Side-chain substitutions in a minibinder against a GNAT family acetyltransferase

The surface this binder covers is a largely helical stretch near the N-terminus of a GNAT family acetyltransferase from Actinomycetes. It offers leucines, valines, methionines and a tryptophan, interspersed with charged and polar side chains.

Target sequence: MPPSPAERSDELAWSILEPLTGRRRERLVAAMAEVERLLMASMVLIAPCPPGDPRARACVRAYARDVARRFDGGFDPALSRPVRDEELVPPAGVFLLATLNAAPVGCGAVKLHPGAPAEIKRVWVSDTVRGLGIGRRMLAELERHAAERGWSAVRLDTNRNLTEAIALYRSAGYREIEPYNSEHYAQHWFEKRLTP

Starting binder, 85 residues: SMSRKEIVRAVKKFIKALAQLILQLIQQGDPENEEELEFLKEGGKAFLWAHEEDKPQFSEVRKIIKKVDEDPEEAVKEFLDYLPD

Structure prediction before any mutation:
Amino acid sequence: MPPSPAERSDELAWSILEPLTGRRRERLVAAMAEVERLLMASMVLIAPCPPGDPRARACVRAYARDVARRFDGGFDPALSRPVRDEELVPPAGVFLLATLNAAPVGCGAVKLHPGAPAEIKRVWVSDTVRGLGIGRRMLAELERHAAERGWSAVRLDTNRNLTEAIALYRSAGYREIEPYNSEHYAQHWFEKRLTP
Amino acid sequence: SMSRKEIVRAVKKFIKALAQLILQLIQQGDPENEEELEFLKEGGKAFLWAHEEDKPQFSEVRKIIKKVDEDPEEAVKEFLDYLPD
Repeated sequence: MPPSPAERSDELAWSILEPLTGRRRERLVAAMAEVERLLMASMVLIAPCPPGDPRARACVRAYARDVARRFDGGFDPALSRPVRDEELVPPAGVFLLATLNAAPVGCGAVKLHPGAPAEIKRVWVSDTVRGLGIGRRMLAELERHAAERGWSAVRLDTNRNLTEAIALYRSAGYREIEPYNSEHYAQHWFEKRLTP
Repeated sequence: SMSRKEIVRAVKKFIKALAQLILQLIQQGDPENEEELEFLKEGGKAFLWAHEEDKPQFSEVRKIIKKVDEDPEEAVKEFLDYLPD
């Protein structure tokens, strides 16, 4: 009996490796997985997005769920300064959305304070694209948007339990600074000077 | 060691990622992508040419590839549908 369409596609995938056995096959499969990872990274698009867009709202909800799991004692939004949509649209700010094949996979925002450093908020990357450098690219894009608009520095606060985020900021050239706000959930404050 | 199922899944993910990149380049329509797109199209055709044409697992793909010069976007979408997760 002829194979079904599903069986034929499985057999196609298997046939590519048919001449190889053992360790050579395993090495090729590992190389294919690495290339697939890098291709995914190259296909992620980061672009400005209205904060009211359903994809942007989905990312903000995912960010909130992530911090609620990570913070000591959970997350009570009444203990944080609210961030209004108006603060995240030009000229007051910029919201960036990361997409892969049109699906939201990350976000970040920068608030543009007259007479003060710009402030990065809500950087989040989906687990589906973790390890692809998307967080660093998001920071770089937020910094570029701030620099283009005339800001010479960006700063942010973060929670001690967001250890991956802290490592990212340090590796991206941020310097730890004295607190500039009294946010309940913040224990680390960072700043980076922007070059034109 | 990896099972057959794991190997098939990894190969399908790799092929699907390449097809998705090709689709993205087609949809962008940017003249700067034209050389990269032609390279990927010709690589796919050469790969199919190097395999024996009478193997049944290649029959649908050969039909799809014949369409690529006339309607490349539709051909790539059809190919992605042929490779379900």

Every structure and every change in binding described here is predicted, not measured.

The binder's first helix supplies most of the starting interface, reaching from target Ser9 and Trp14 across to target Leu39 and Met43. Its second helix touches target Ile16, and the following loop and last two helices meet the target between Arg8 and Glu18. Each trial modifies the best design so far, the baseline, and is compared with it.

Trial 1 puts arginine in place of Lys13, in the binder's first helix, and the predicted interaction with the target is preserved. Both side chains lie against target Glu36, so one long, positively charged residue apparently serves as well as the other. The baseline keeps its lysine.

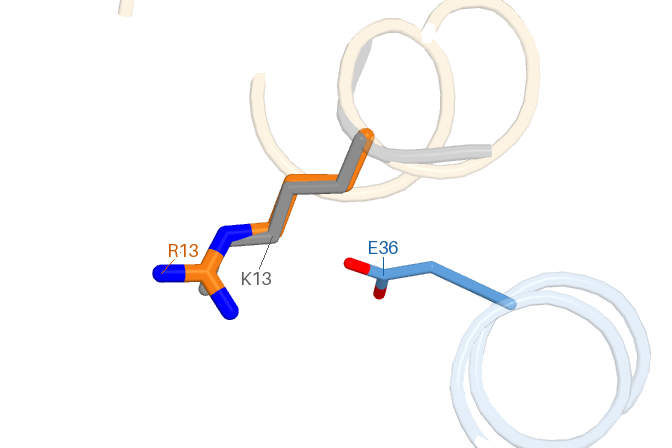
Arginine (orange) in place of binder Lys13 (gray), beside target Glu36 (blue). In every panel, a dashed line is a polar contact in that particular model; the text counts only contacts that most of the models share.

In trial 2 the binder carries lysine in place of Leu83, in its C-terminal loop, and is predicted to underperform the baseline. The leucine only grazes target Ser9 and Leu12, and the variant cannot be placed on the target reliably. A positive charge may be unwelcome near target Arg8, but without a trustworthy structure that is conjecture. Leucine stays.

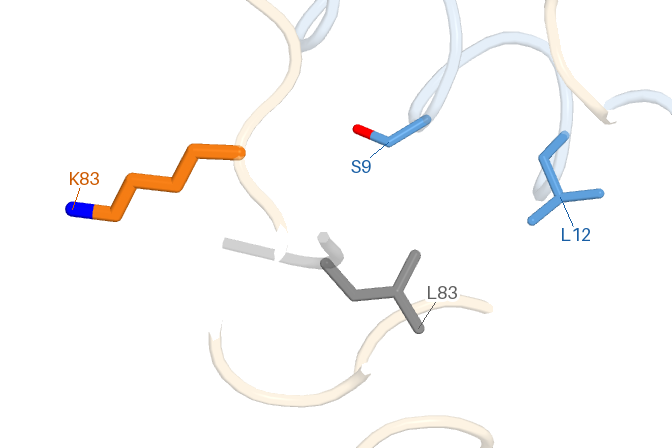
Lysine in place of binder Leu83, laid onto the earlier design's pose, with target Ser9 and Leu12.

Once trial 3 puts valine in place of Glu52, in the binder's second helix, affinity is expected to be higher. The glutamate has no consistent partner, and the valine merely brushes target Leu12, so direct contact explains little. Elsewhere, binder Val11 gains target Met32 and binder His51 gains target Ile16, while binder Arg4 loses its salt bridge to target Glu11. Removing a charge beside a hydrophobic patch may let the helices settle differently. This variant becomes the baseline.

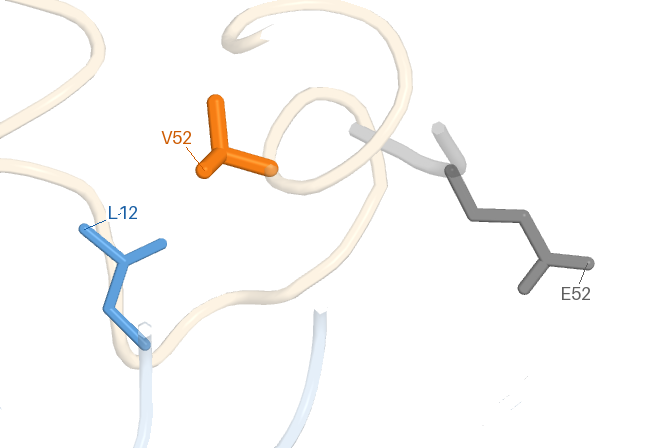
Valine in place of binder Glu52, with the old binder laid onto the new pose, near target Leu12.

Judged against the new baseline, asparagine in place of Phe14, in the binder's first helix, confers diminished predicted binding in trial 4. The phenylalanine ring rests on target Met32 and Val35, whereas the variant has no dependable binding mode. A small polar amide probably cannot cover that hydrophobic surface, and burying it would cost hydrogen bonds to water. Phenylalanine is retained.

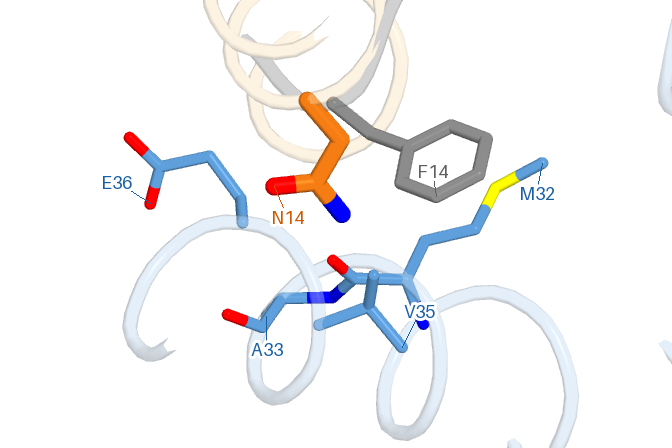
Asparagine in place of binder Phe14, laid onto the earlier design's pose, with target Met32, Ala33, Val35 and Glu36.

In trial 5, arginine in place of Leu21, further along the same helix, makes the binder far superior to the baseline in predicted binding. The leucine touches only target Met43. The arginine lies along target Leu39, Ser42 and Met43 and hydrogen-bonds to that serine, while binder Gln24 gains a hydrogen bond to the backbone of target Met43. The likely advantage is that arginine's aliphatic stem preserves the hydrophobic packing while its tip reaches a polar partner that leucine cannot use. The substitution is carried forward.

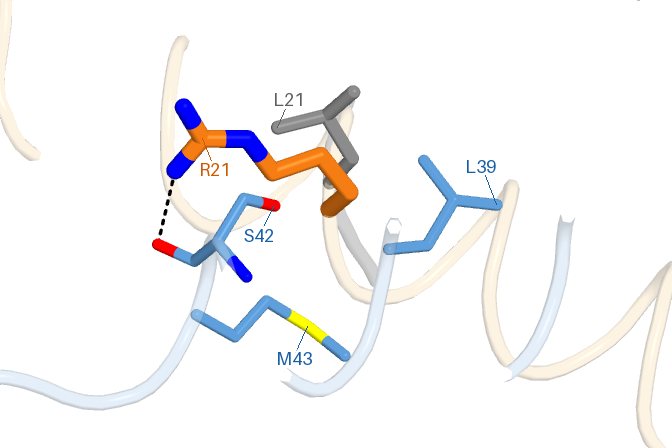
Arginine in place of binder Leu21, with target Leu39, Ser42 and Met43.

In the trial 6 variant, with leucine in place of Met2 in the binder's N-terminal loop, the modelled interaction is as strong as before. Either residue sits against target Val29, which seems content with both hydrophobic partners. The baseline is unchanged.

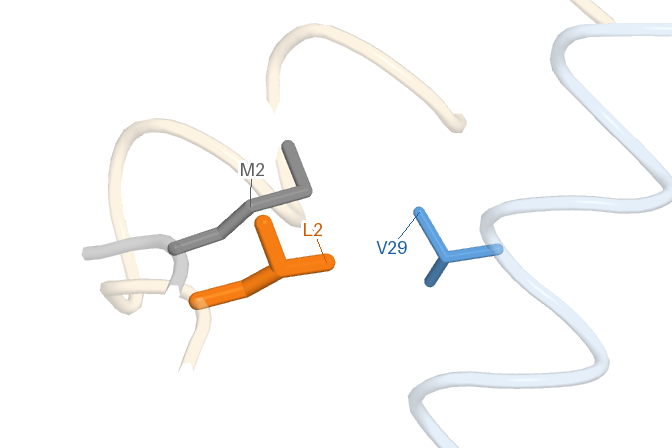
Leucine in place of binder Met2, beside target Val29.

The binder in trial 7, carrying isoleucine in place of Arg4 at the start of its first helix, matches the baseline in computed binding. The arginine lies against target Trp14, which the shorter isoleucine scarcely reaches. Binder Ile7 meanwhile picks up target Arg25 and Val29, perhaps offsetting the loss. Arginine stays.

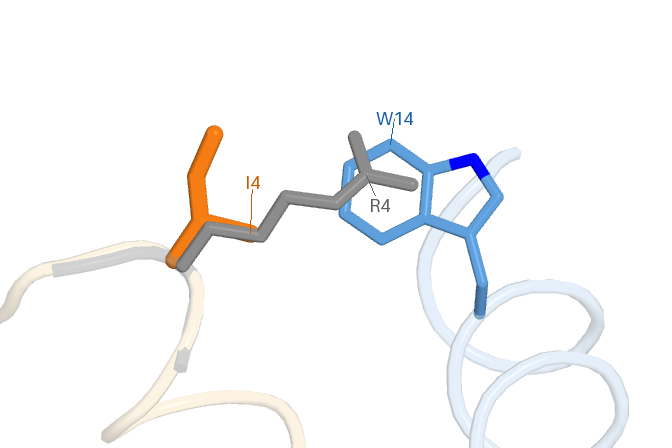
Isoleucine in place of binder Arg4, beside target Trp14.

With leucine in place of Phe58 in trial 8, in the loop after the binder's second helix, predicted affinity is unchanged. The ring covers target Glu11, Leu12 and Ser15, and leucine keeps all but the serine. Binder His51 gains a backbone hydrogen bond with that serine. An aromatic ring appears unnecessary here, but the substitution is not kept.

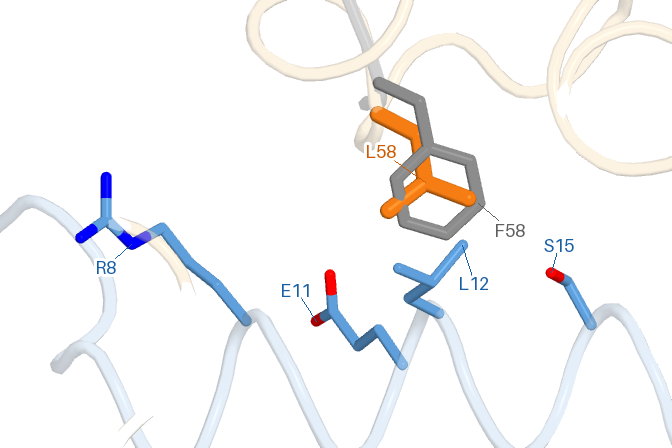
Leucine in place of binder Phe58, with target Arg8, Glu11, Leu12 and Ser15.

Trial 9 puts glutamine in place of Ile7 and leucine in place of Ile15, both in the binder's first helix, and together they confer improved predicted binding. At position 7, isoleucine touches target Leu17, whereas glutamine lies against target Arg25 and Val29. At position 15, a glancing approach to target Leu12 and Ile16 becomes steady packing against the latter.

Binder Val8 also gains target Ala13, though binder Val11 leaves target Ile16 and binder Lys55 loses its salt bridge to target Glu18. Both substitutions replace a beta-branched residue with one more comfortable in a helix, which may help alongside the new packing. Neither can be credited separately, and both enter the baseline.

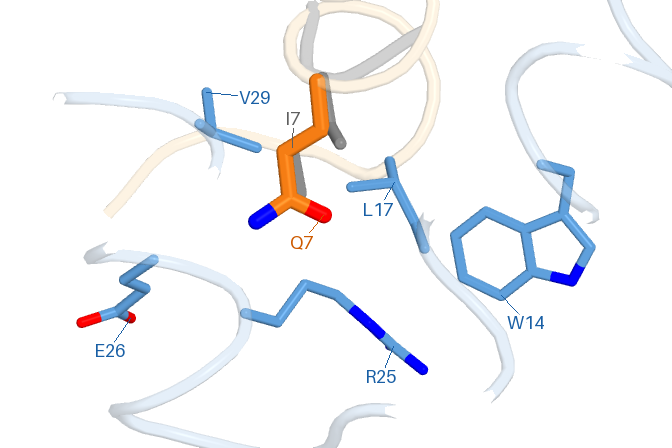
Glutamine in place of binder Ile7, with target Trp14, Leu17, Arg25, Glu26 and Val29.

In trial 10, isoleucine in place of Ala10 and proline in place of Phe47 leave the binder on par with the baseline in modelled binding. In the first helix, alanine hardly reaches target Val29, while isoleucine meets both it and target Ala33. In the second, proline gives up the phenylalanine's contacts with target Ile16 and Met32. A gain may be cancelling a loss, particularly as proline tends to disrupt helices, but the pair cannot establish that. Neither is carried forward.

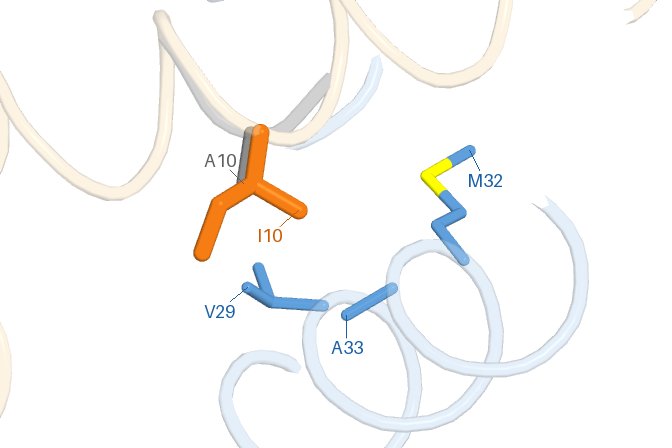
Isoleucine in place of binder Ala10, with target Val29, Met32 and Ala33.

Trial 11 gives the binder threonine in place of His51 and tryptophan in place of Pro84, and the predicted interaction is preserved. Threonine, in the second helix, keeps the histidine's contact with target Ile16 and adds target Ser15. Tryptophan, in the C-terminal loop, rests on target Pro5 as the proline does, finding no new partner for its bulk. The baseline stands.

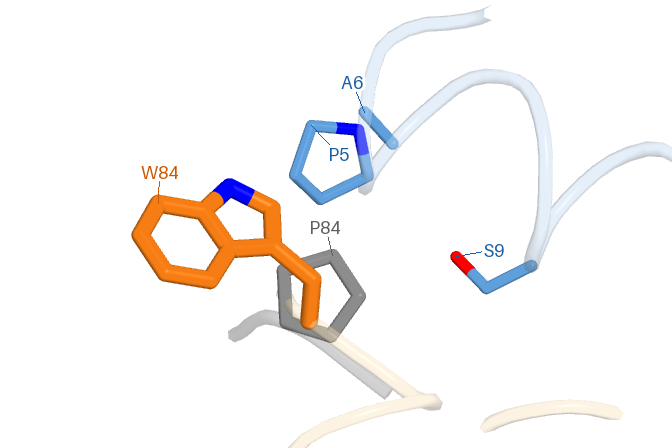
Tryptophan in place of binder Pro84, with target Pro5, Ala6 and Ser9.

Carrying aspartate in place of Leu83, the trial 12 binder is predicted to match the baseline. Where leucine only skims target Ser9, aspartate sits against it and forms a hydrogen bond. This loop position evidently need not be hydrophobic, and the earlier trouble with lysine may reflect its charge or length, although the baselines differ. Leucine remains.

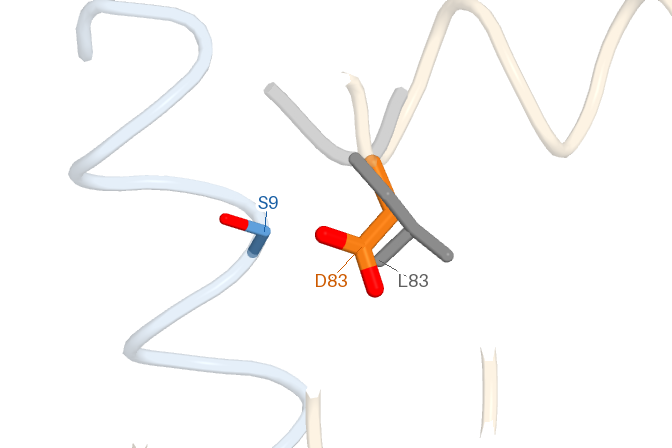
Aspartate in place of binder Leu83, beside target Ser9.

Trial 13 puts leucine in place of binder Phe58 again, now on the updated baseline, and expected affinity is unchanged. The loop residue once more keeps target Glu11 and Leu12 and releases target Ser15, which forms a backbone hydrogen bond with binder His51. The repeat supports the idea that a smaller hydrophobic residue suffices. Phenylalanine stays.

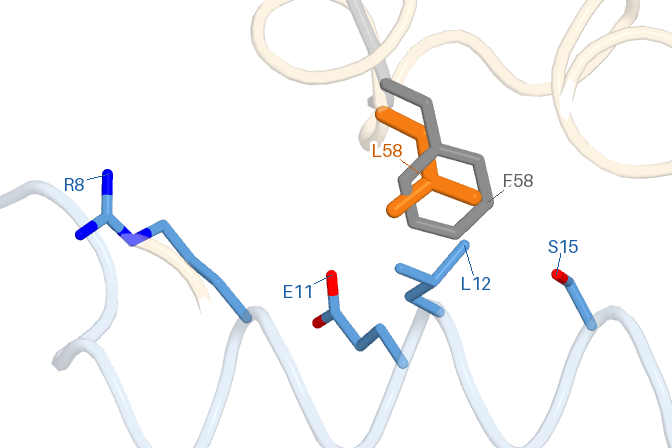
Leucine in place of binder Phe58, with target Arg8, Glu11, Leu12 and Ser15.

Judged against the baseline, glutamate in place of binder Gln7 and lysine in place of binder Glu53 confer no change in predicted binding in trial 14. Glutamate lies against target Arg25 and Val29 as glutamine does, with no salt bridge to the arginine, so shape may matter more than charge there. Position 53, in a loop, has no consistent target partner in either form. Neither substitution is kept.

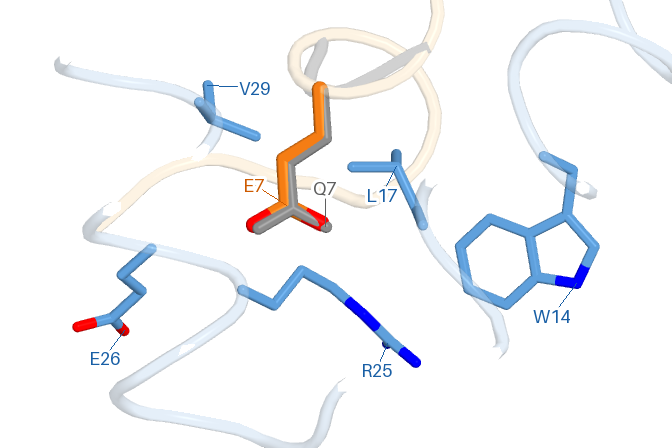
Glutamate in place of binder Gln7, with target Trp14, Leu17, Arg25, Glu26 and Val29.

In trial 15, threonine in place of Arg4 leaves the binder level with the baseline in computed binding. Both residues touch target Trp14, though in the variant binder Val8 loses that ring and binder Val11 regains target Ile16. Together with the isoleucine result, this suggests that position 4 needs neither length nor charge. The baseline is retained.

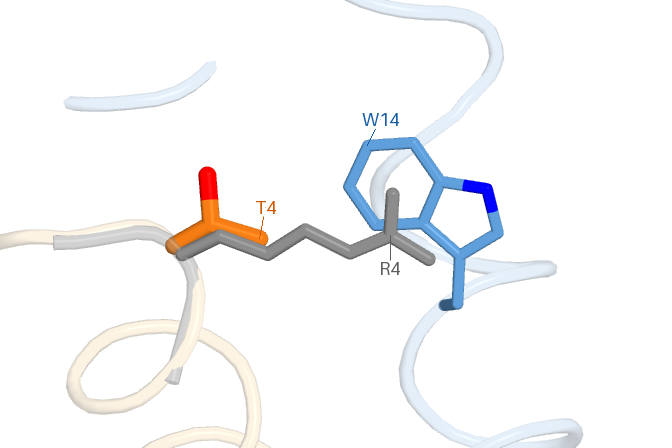
Threonine in place of binder Arg4, beside target Trp14.

In the trial 16 variant, with glutamine in place of Tyr82 in the binder's fourth helix, the modelled interaction holds its strength. Tyrosine leans on target Arg8 and Leu12, while glutamine makes only light contact with target Pro5, Arg8 and Ser9. The ring's packing apparently contributes little on balance. Tyrosine stays.

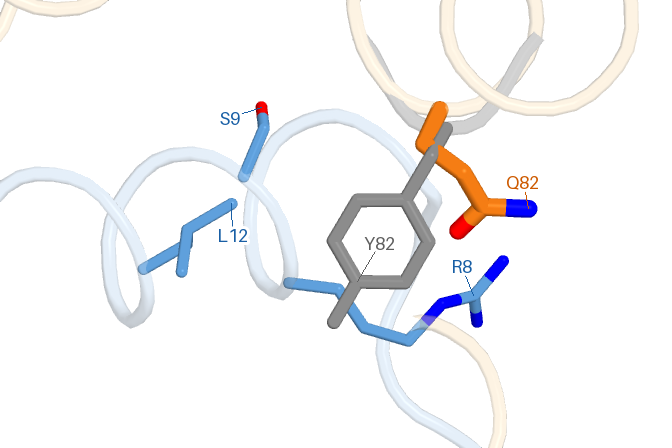
Glutamine in place of binder Tyr82, with target Arg8, Ser9 and Leu12.

Once trial 17 gives the binder arginine in place of Lys55 and glutamine in place of Glu60, affinity is predicted to be unchanged. In the loop, lysine just brushes target Ser15, whereas arginine forms a salt bridge with target Glu18. In the third helix, the glutamate's salt bridge to target Arg8 becomes a hydrogen bond. These effects may cancel, or both may be small, as is common for surface charge pairs. Neither substitution is adopted.

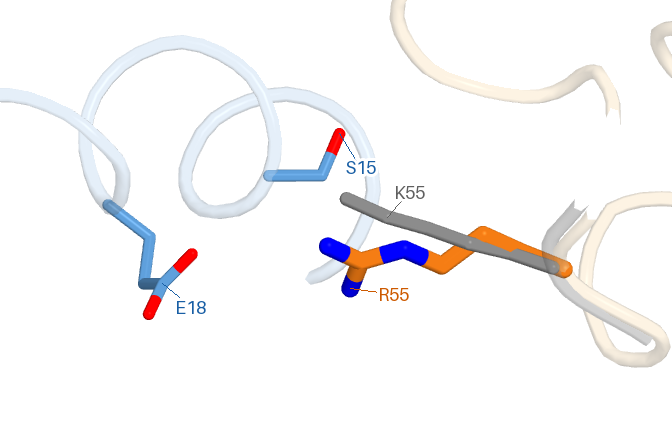
Arginine in place of binder Lys55, with target Ser15 and Glu18.

The best design overall is the trial 9 variant, with glutamine in place of Ile7, leucine in place of Ile15, arginine in place of Leu21 and valine in place of Glu52. It is predicted to bind far better than the starting binder, and its interface is modelled with confidence.

Final sequence: SMSRKEQVRAVKKFLKALAQRILQLIQQGDPENEEELEFLKEGGKAFLWAHVEDKPQFSEVRKIIKKVDEDPEEAVKEFLDYLPD

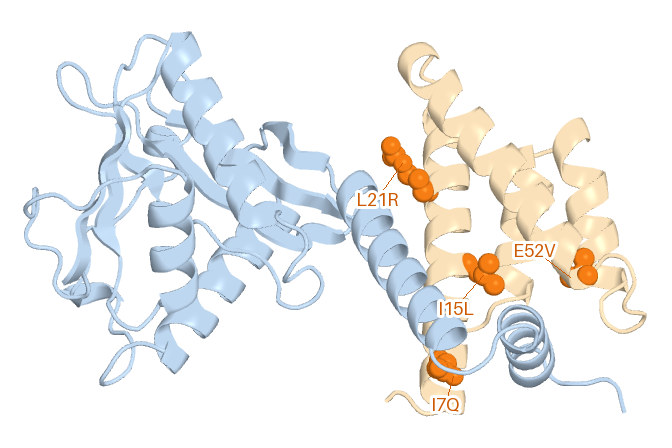
The whole final complex, with the target pale blue, the binder pale orange and the side chains that differ from the start as orange spheres.

Against this target, the predictions favor a first helix with a hydrophobic middle: binder Val11, Phe14, Leu15 and Leu18 covering target Ile16, Leu17, Met32, Val35 and Leu39. At binder position 21 they strongly prefer arginine to leucine, probably because it can both lie along target Leu39 and Met43 and hydrogen-bond to target Ser42. They also prefer valine to glutamate at binder position 52, for reasons the contacts leave unclear, and favor binder Gln7 and Leu15 as a pair.

The rest of the tested interface looks more permissive. Binder positions 2 and 58 accept another hydrophobic residue, position 13 takes lysine or arginine, and positions 4 and 82 tolerate quite different side chains. An added contact or salt bridge does not reliably raise predicted affinity. What the predictions argue against is replacing the ring of binder Phe14 with a small polar residue such as asparagine, and placing lysine at binder position 83, where leucine and aspartate both serve.